Side-chain changes in a nanobody directed at a Kordiimonas Lrp/AsnC regulator

A tryptophan on a helix, close to several acidic side chains, marks the site addressed here on an Lrp/AsnC family transcriptional regulator from Kordiimonas.

The target sequence is: MSSGDSIDNKILALLRENARMPLTEISKRINRSRTAVQARIHKLETTGVIKGYTILQTPYESDQITAIITVYLHERLSPEGVVDELKQLPEIRTCYQVSGDADLVIEIAQVAHDRIQEICKMLWDHENVRLTETVFIMNSLINN

The binder, a nanobody (VHH), starts as: EVQLVESGGGLVQAGGSLRLSCVASGITVSGRKMAWYRQPPGNERDWVATIGKKKIYYADSVKGRFTVSRDNAKNTLYLQMNSLEPEDTATYYCWDQYNQIWGQGTLVTVSS

Residues are numbered sequentially along each chain, not by an antibody scheme. All structures and effects on binding are computed, not measured.

In the starting model, the binder's CDR3 loop lies against target Lys121 and Trp124, and CDR1 reaches the nearby backbone. CDR2 meets target His74, Glu75, Asp125 and Glu127, while framework Trp47 rests on target His74 and Arg130. Each variant changes the binder in the best design so far and is compared with that design.

Lys33→Asn replaces a CDR1 lysine that hydrogen-bonds to the backbone of target Trp124, His126 and Val129. The variant comes out ahead in the prediction and is carried forward. Asn33 bonds to the backbone of target Trp124, Asp125 and His126. Binder Gln97 gains bonds to the backbone of target Trp124 and Val129, and binder Lys55 settles against target Glu127. The shorter amide probably leaves room for Gln97 to share this stretch of backbone.

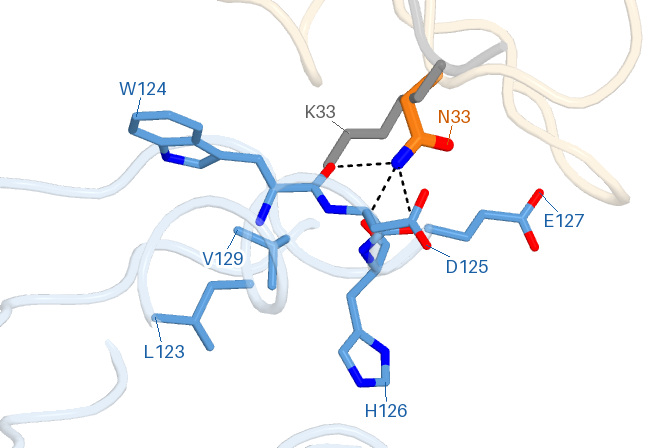
Lys33→Asn, with the old side chain gray, the new one orange, and target residues including Trp124, Asp125 and His126 blue. Each close-up shows one of several predicted models, with close polar atoms joined by dashes; only those that persist from model to model count as bonds in the text.

Gly52→Thr adds a side chain in CDR2, where glycine only grazes target Glu127. The change is predicted to be tolerated, without gain, and is not kept. Thr52 hydrogen-bonds to that glutamate, and both it and binder Lys54 lie against it. However, binder Lys55 loses its Glu127 contacts and Asn33 its bond to target Asp125, so gains and losses may cancel.

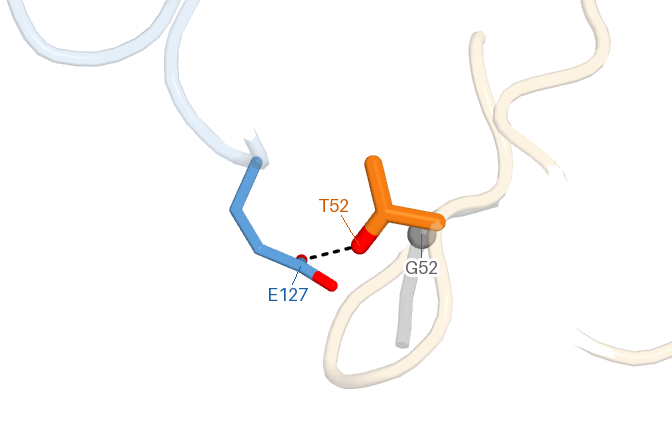
Gly52→Thr beside target Glu127.

Gly52→Thr/Tyr57→Phe repeats that change and removes the hydroxyl of a CDR2 tyrosine that rests on target His74 and Glu75 and hydrogen-bonds to the latter. The pair comes out level in the prediction and is set aside. Phe57 keeps both ring contacts without the bond, suggesting that the hydroxyl is dispensable. Thr52 again takes over from Lys55 at target Glu127.

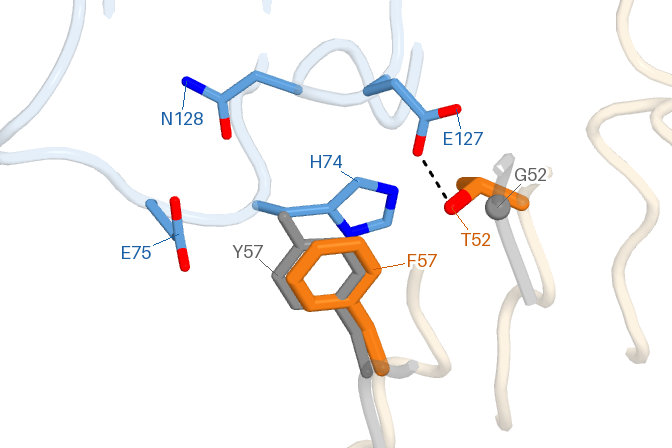
Gly52→Thr/Tyr57→Phe with target His74, Glu75 and Glu127.

Asn33→Met/Lys55→Arg/Gln100→Val alters all three binder loops. Asn33 bonds to the target backbone, Lys55 forms a salt bridge with target Glu75 and contacts Glu127, and Gln100 leans on target Trp124. The combination is predicted to be severely damaging. No reliable complex emerges, so new contacts cannot be read. Losing the Asn33 amide is a plausible cause, though the three effects cannot be separated.

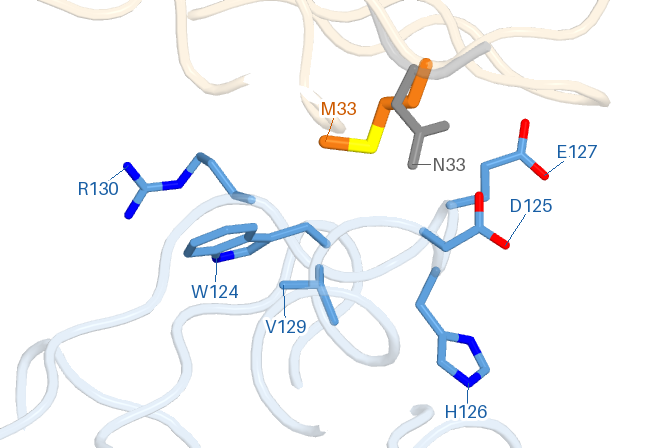
Asn33→Met overlaid on the earlier design's pose, near target Trp124, Asp125 and His126.

Thr50→Ser/Gly52→Thr trims a CDR2 threonine lying against target His74 and enlarges the glycine near target Glu127. The prediction is essentially unchanged, and neither change is adopted. Ser50 hardly reaches the histidine, while Thr52 makes the same trade with Lys55 as before. The methyl group of Thr50 appears to contribute little.

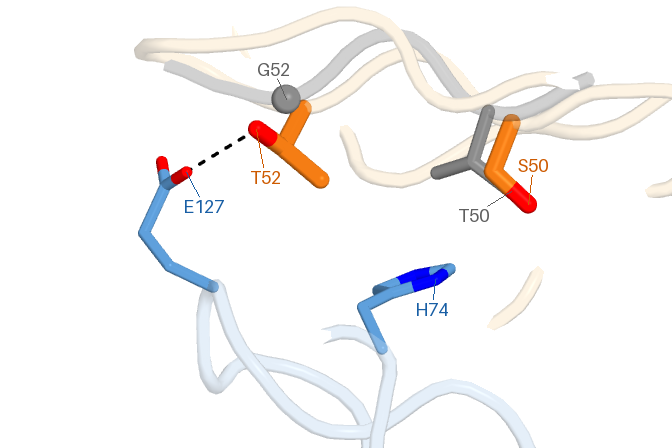
Thr50→Ser/Gly52→Thr with target His74 and Glu127.

Asn33→Tyr/Gly52→Asn/Tyr98→Gly replaces the backbone-binding asparagine, the glycine near target Glu127, and a CDR3 tyrosine that touches target Lys121 and Asp125 and bonds to Lys121 through its main chain. This variant falls far behind in the prediction, with no dependable placement on the target. A ring at position 33 may crowd the target backbone, and glycine may loosen CDR3, but neither effect is isolated.

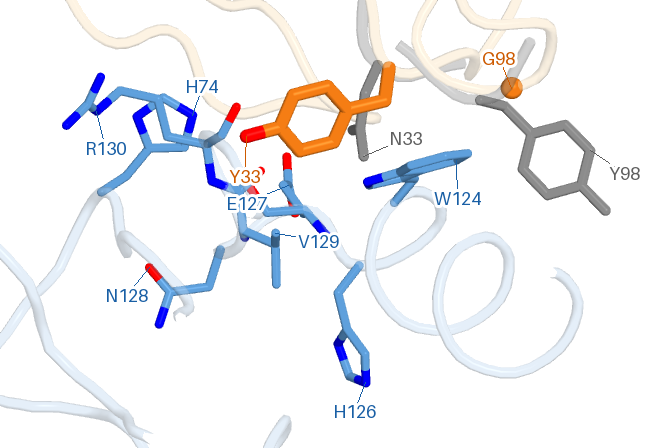
Asn33→Tyr/Tyr98→Gly overlaid on the earlier design's pose, with target Trp124, His126 and Val129.

Asn33→Lys/Lys53→Ser/Tyr98→Arg restores the original CDR1 lysine, shortens a CDR2 residue whose main chain bonds to target Glu127, and replaces the tyrosine on target Lys121 and Asp125. It comes out behind in the prediction. Ser53 adds a hydrogen bond to target Glu127 and Arg98 forms a salt bridge with target Asp125, but position 98 releases Lys121 and binder Gln97 loses its bonds to the target backbone. That reversal supports the idea that Lys33 competes with Gln97.

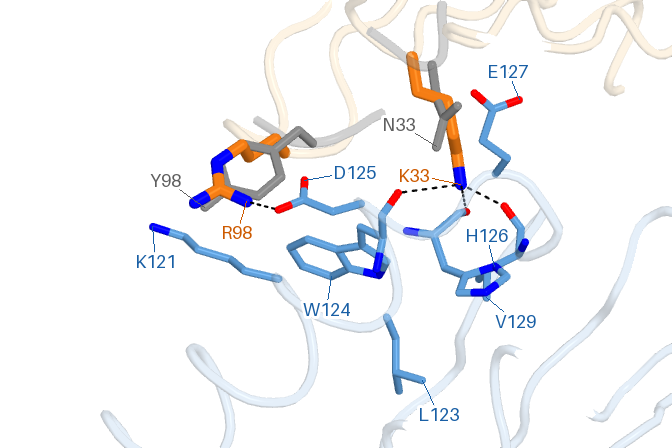
Asn33→Lys/Tyr98→Arg among target Lys121, Trp124, Asp125 and Val129.

Lys53→Tyr/Tyr57→Ser changes the lysine whose main chain bonds to target Glu127 and the tyrosine covering target His74 and Glu75. The pair is predicted to be highly damaging, and the binder's position becomes uncertain. Because phenylalanine is tolerated at position 57, loss of the ring is a reasonable suspect, although added bulk at 53 could also matter.

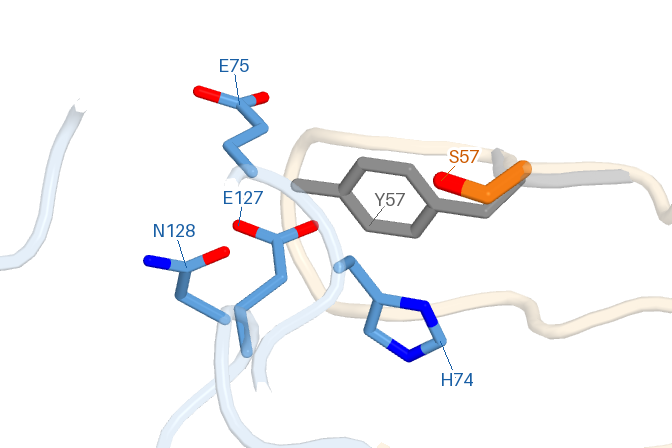
Tyr57→Ser overlaid on the earlier design's pose, beside target His74 and Glu75.

Asn33→Ser alone shortens the residue that bonds to the backbone of target Trp124, Asp125 and His126. The variant comes out far behind in the prediction and yields no trustworthy complex. Being small and polar is evidently not enough here: a hydroxyl probably lacks the reach and hydrogen-bonding geometry of the amide.

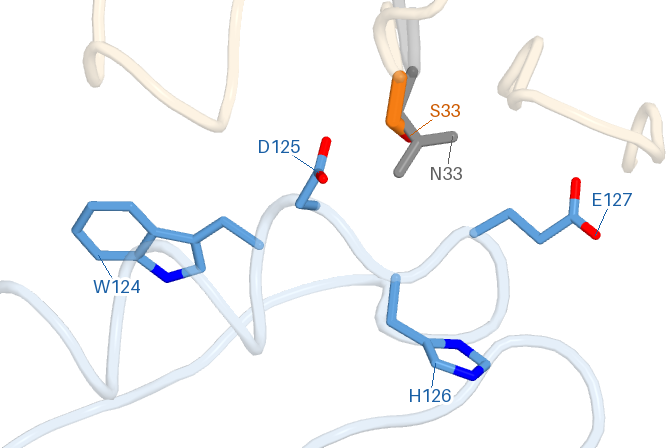
Asn33→Ser with target Trp124, Asp125, His126 and Glu127.

Lys54→Thr/Trp95→Phe/Tyr98→Ser shrinks three binder residues. Lys54 bonds through its main chain to target Glu127, Trp95 in CDR3 brushes target Arg130, and Tyr98 lies on target Lys121 and Asp125. The set is predicted to be advantageous and joins Asn33 in the best design so far. Thr54 and Ser98 keep their main-chain bonds and add side-chain bonds to target Glu127 and Asp125, respectively, while Phe95 makes no lasting contact. Pairing short hydroxyl side chains with carboxylates may explain the gain, but the credit belongs to the set.

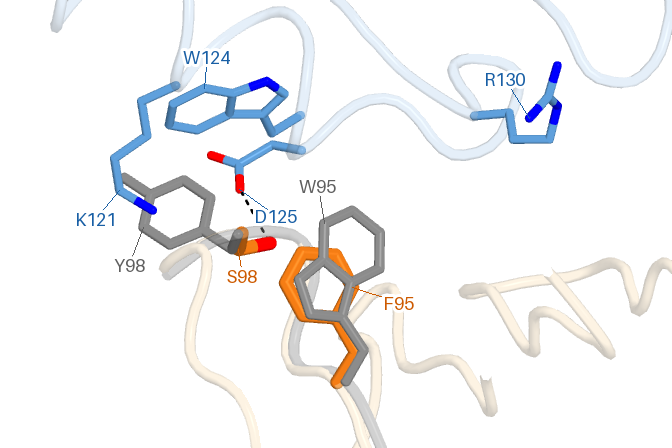
Trp95→Phe/Tyr98→Ser with target Lys121, Asp125 and Arg130.

Lys55→Tyr/Tyr57→Glu replaces both binder partners of target Glu75, the salt-bridging lysine and the ring that also covers target His74. The prediction puts it far behind, without a settled binding mode. Removing a positive charge and adding a negative one beside a glutamate probably causes repulsion, compounded by loss of the ring at 57.

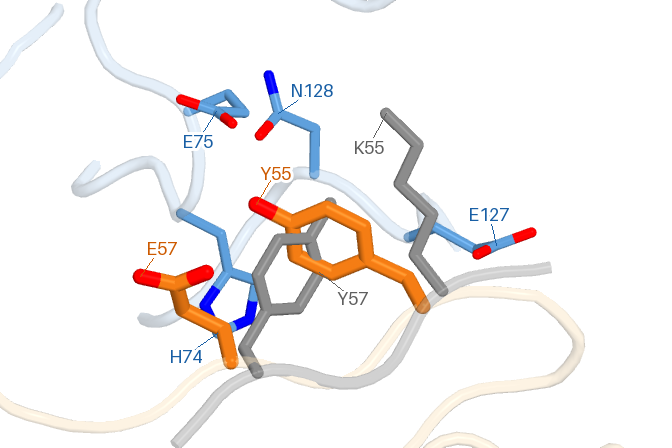
Lys55→Tyr/Tyr57→Glu near target His74, Glu75 and Glu127.

Asn33→Lys/Gln97→Lys exchanges the two amides that bond to the target backbone between Trp124 and Val129. It is predicted to be strongly damaging, and no credible arrangement is found. Two long, positively charged side chains may repel each other where the neutral amides fit together.

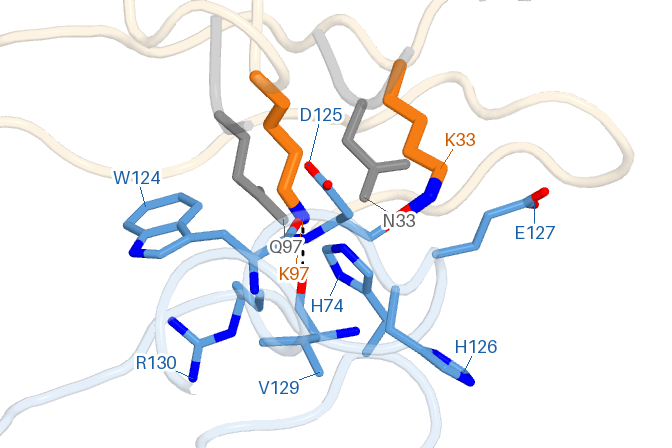
Asn33→Lys/Gln97→Lys with target Trp124, His126 and Val129.

Gly52→Arg/Tyr57→Phe changes the glycine at the edge of target Glu127 and the tyrosine on target His74 and Glu75. The variant lands far behind in the prediction and cannot be placed with confidence. Since Phe57 is tolerated in an earlier variant, arginine is the likelier cause, perhaps being too large for this position despite its complementary charge.

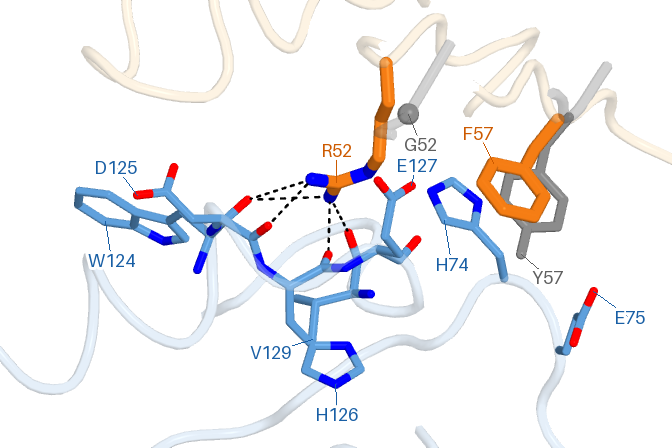
Gly52→Arg/Tyr57→Phe with target His74, Glu75 and Glu127.

Asn33→Asp/Tyr57→Phe turns the backbone-binding amide into a carboxylate and removes the hydroxyl bonded to target Glu75. This pair is predicted to be very damaging, leaving the complex unresolved. Aspartate is the more probable cause: it matches asparagine in size but cannot donate hydrogen bonds to backbone carbonyls, and it brings negative charge to an acidic surface.

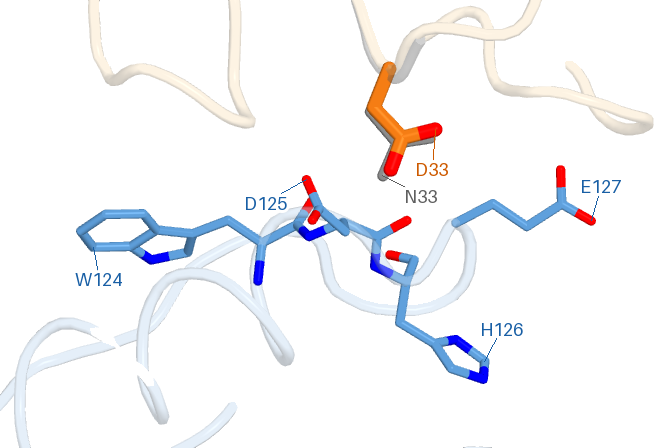
Asn33→Asp overlaid on the earlier design's pose, beside target Trp124, Asp125 and His126.

Ser98→Thr adds a methyl group to the CDR3 serine bonded to target Lys121 and Asp125. It is predicted to be tolerated but no better, so serine stays. Thr98 touches both residues and keeps the Asp125 bond, but loses the main-chain bond to Lys121, in what appears to be an even exchange.

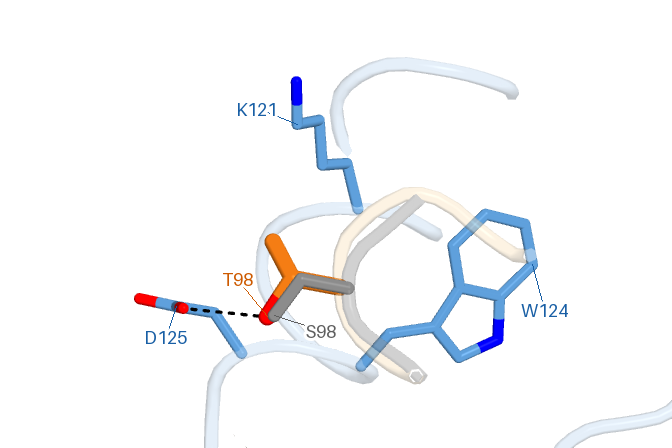
Ser98→Thr with target Lys121, Trp124 and Asp125.

Thr50→Ser/Lys55→His alters the threonine against target His74 and the lysine spanning target Glu75 and Glu127. The variant comes out level in the prediction and is not retained. Ser50 largely withdraws from His74, and His55 gives up the salt bridge while adding a hydrogen bond to target Glu127. The new bond may offset those losses.

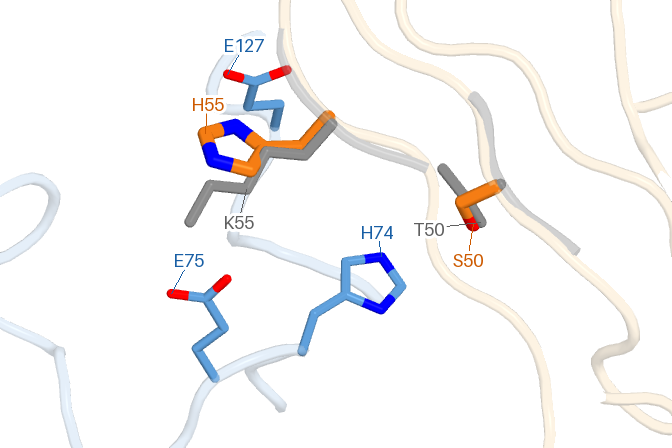
Thr50→Ser/Lys55→His with target His74, Glu75 and Glu127.

Gln97→Met/Gln100→Tyr replaces two CDR3 glutamines lying against target Trp124, of which Gln97 also bonds to the backbone of target Trp124 and Val129. The pair comes out far behind in the prediction, with no reliable geometry. Methionine cannot reproduce the amide's bonds, and tyrosine may be too bulky beside the tryptophan; either could be responsible.

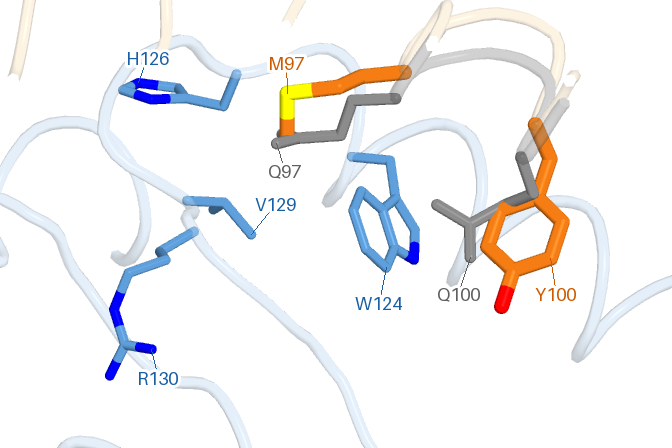
Gln97→Met/Gln100→Tyr around target Trp124 and Val129.

Gly52→Thr/Tyr57→Phe returns, now in a binder carrying Thr54, Phe95 and Ser98. Gly52 still only skims target Glu127, and Tyr57 rests on target His74 and Glu75, bonding to the latter. The pair is predicted to be advantageous and is kept. Thr52 bonds to target Glu127, and both it and Thr54 nestle against that residue as Lys55 releases it. Phe57 preserves the ring contacts. The same pair is neutral alongside Lys54, so the two threonines may cooperate around the glutamate, although no variant isolates that effect.

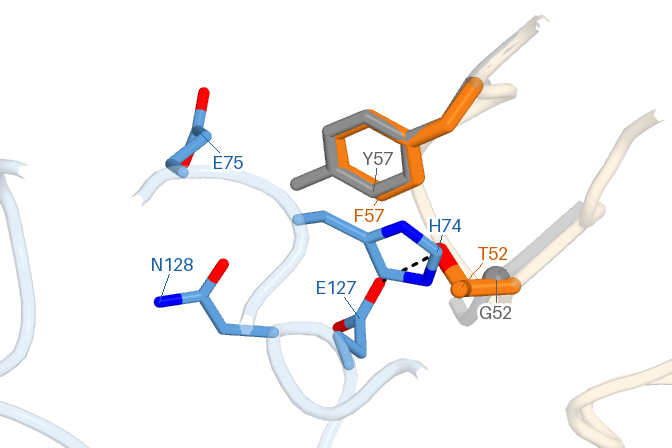
Gly52→Thr/Tyr57→Phe beside target His74, Glu75, Glu127 and Asn128.

The best design overall carries Lys33→Asn/Gly52→Thr/Lys54→Thr/Tyr57→Phe/Trp95→Phe/Tyr98→Ser and comes out far ahead of the start in the prediction, with a confidently modelled interface.

Its sequence is: EVQLVESGGGLVQAGGSLRLSCVASGITVSGRNMAWYRQPPGNERDWVATITKTKIFYADSVKGRFTVSRDNAKNTLYLQMNSLEPEDTATYYCFDQSNQIWGQGTLVTVSS

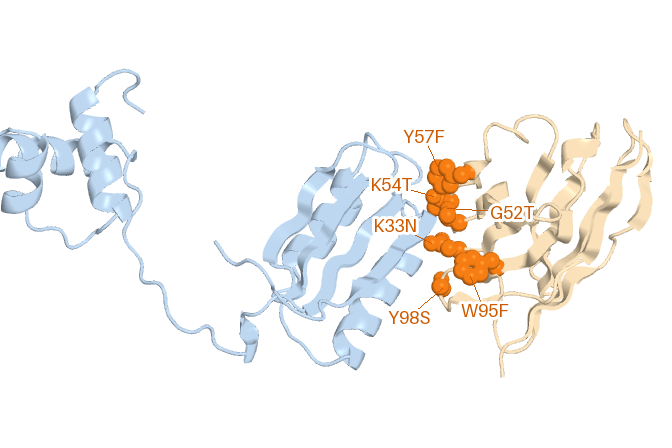
The whole final complex, with the target pale blue, the binder pale orange, and side chains that differ from the start as orange spheres.

Against this target, the predictions favor compact, neutral hydrogen-bond donors. Amides at binder positions 33 and 97 engage the target backbone around Trp124, with Gln100 resting against that tryptophan; the evidence is most direct for Asn33. Short hydroxyl side chains suit the target's carboxylates, with threonines at 52 and 54 together for Glu127, and serine or threonine at 98 for Asp125. An aromatic ring at 57 covers target His74 and Glu75, supported by binder Trp47, which is never varied, threonine or serine at 50, and lysine or histidine at 55.

The predictions disfavor replacing Asn33, even with serine. On the weaker evidence of combined changes, they also disfavor arginine at 52, a small or acidic residue at 57, and loss of the amide at 97. Although the site is acidic, no variant that adds lysine or arginine comes out ahead, which suggests that fit and hydrogen-bond geometry matter more here than extra positive charge.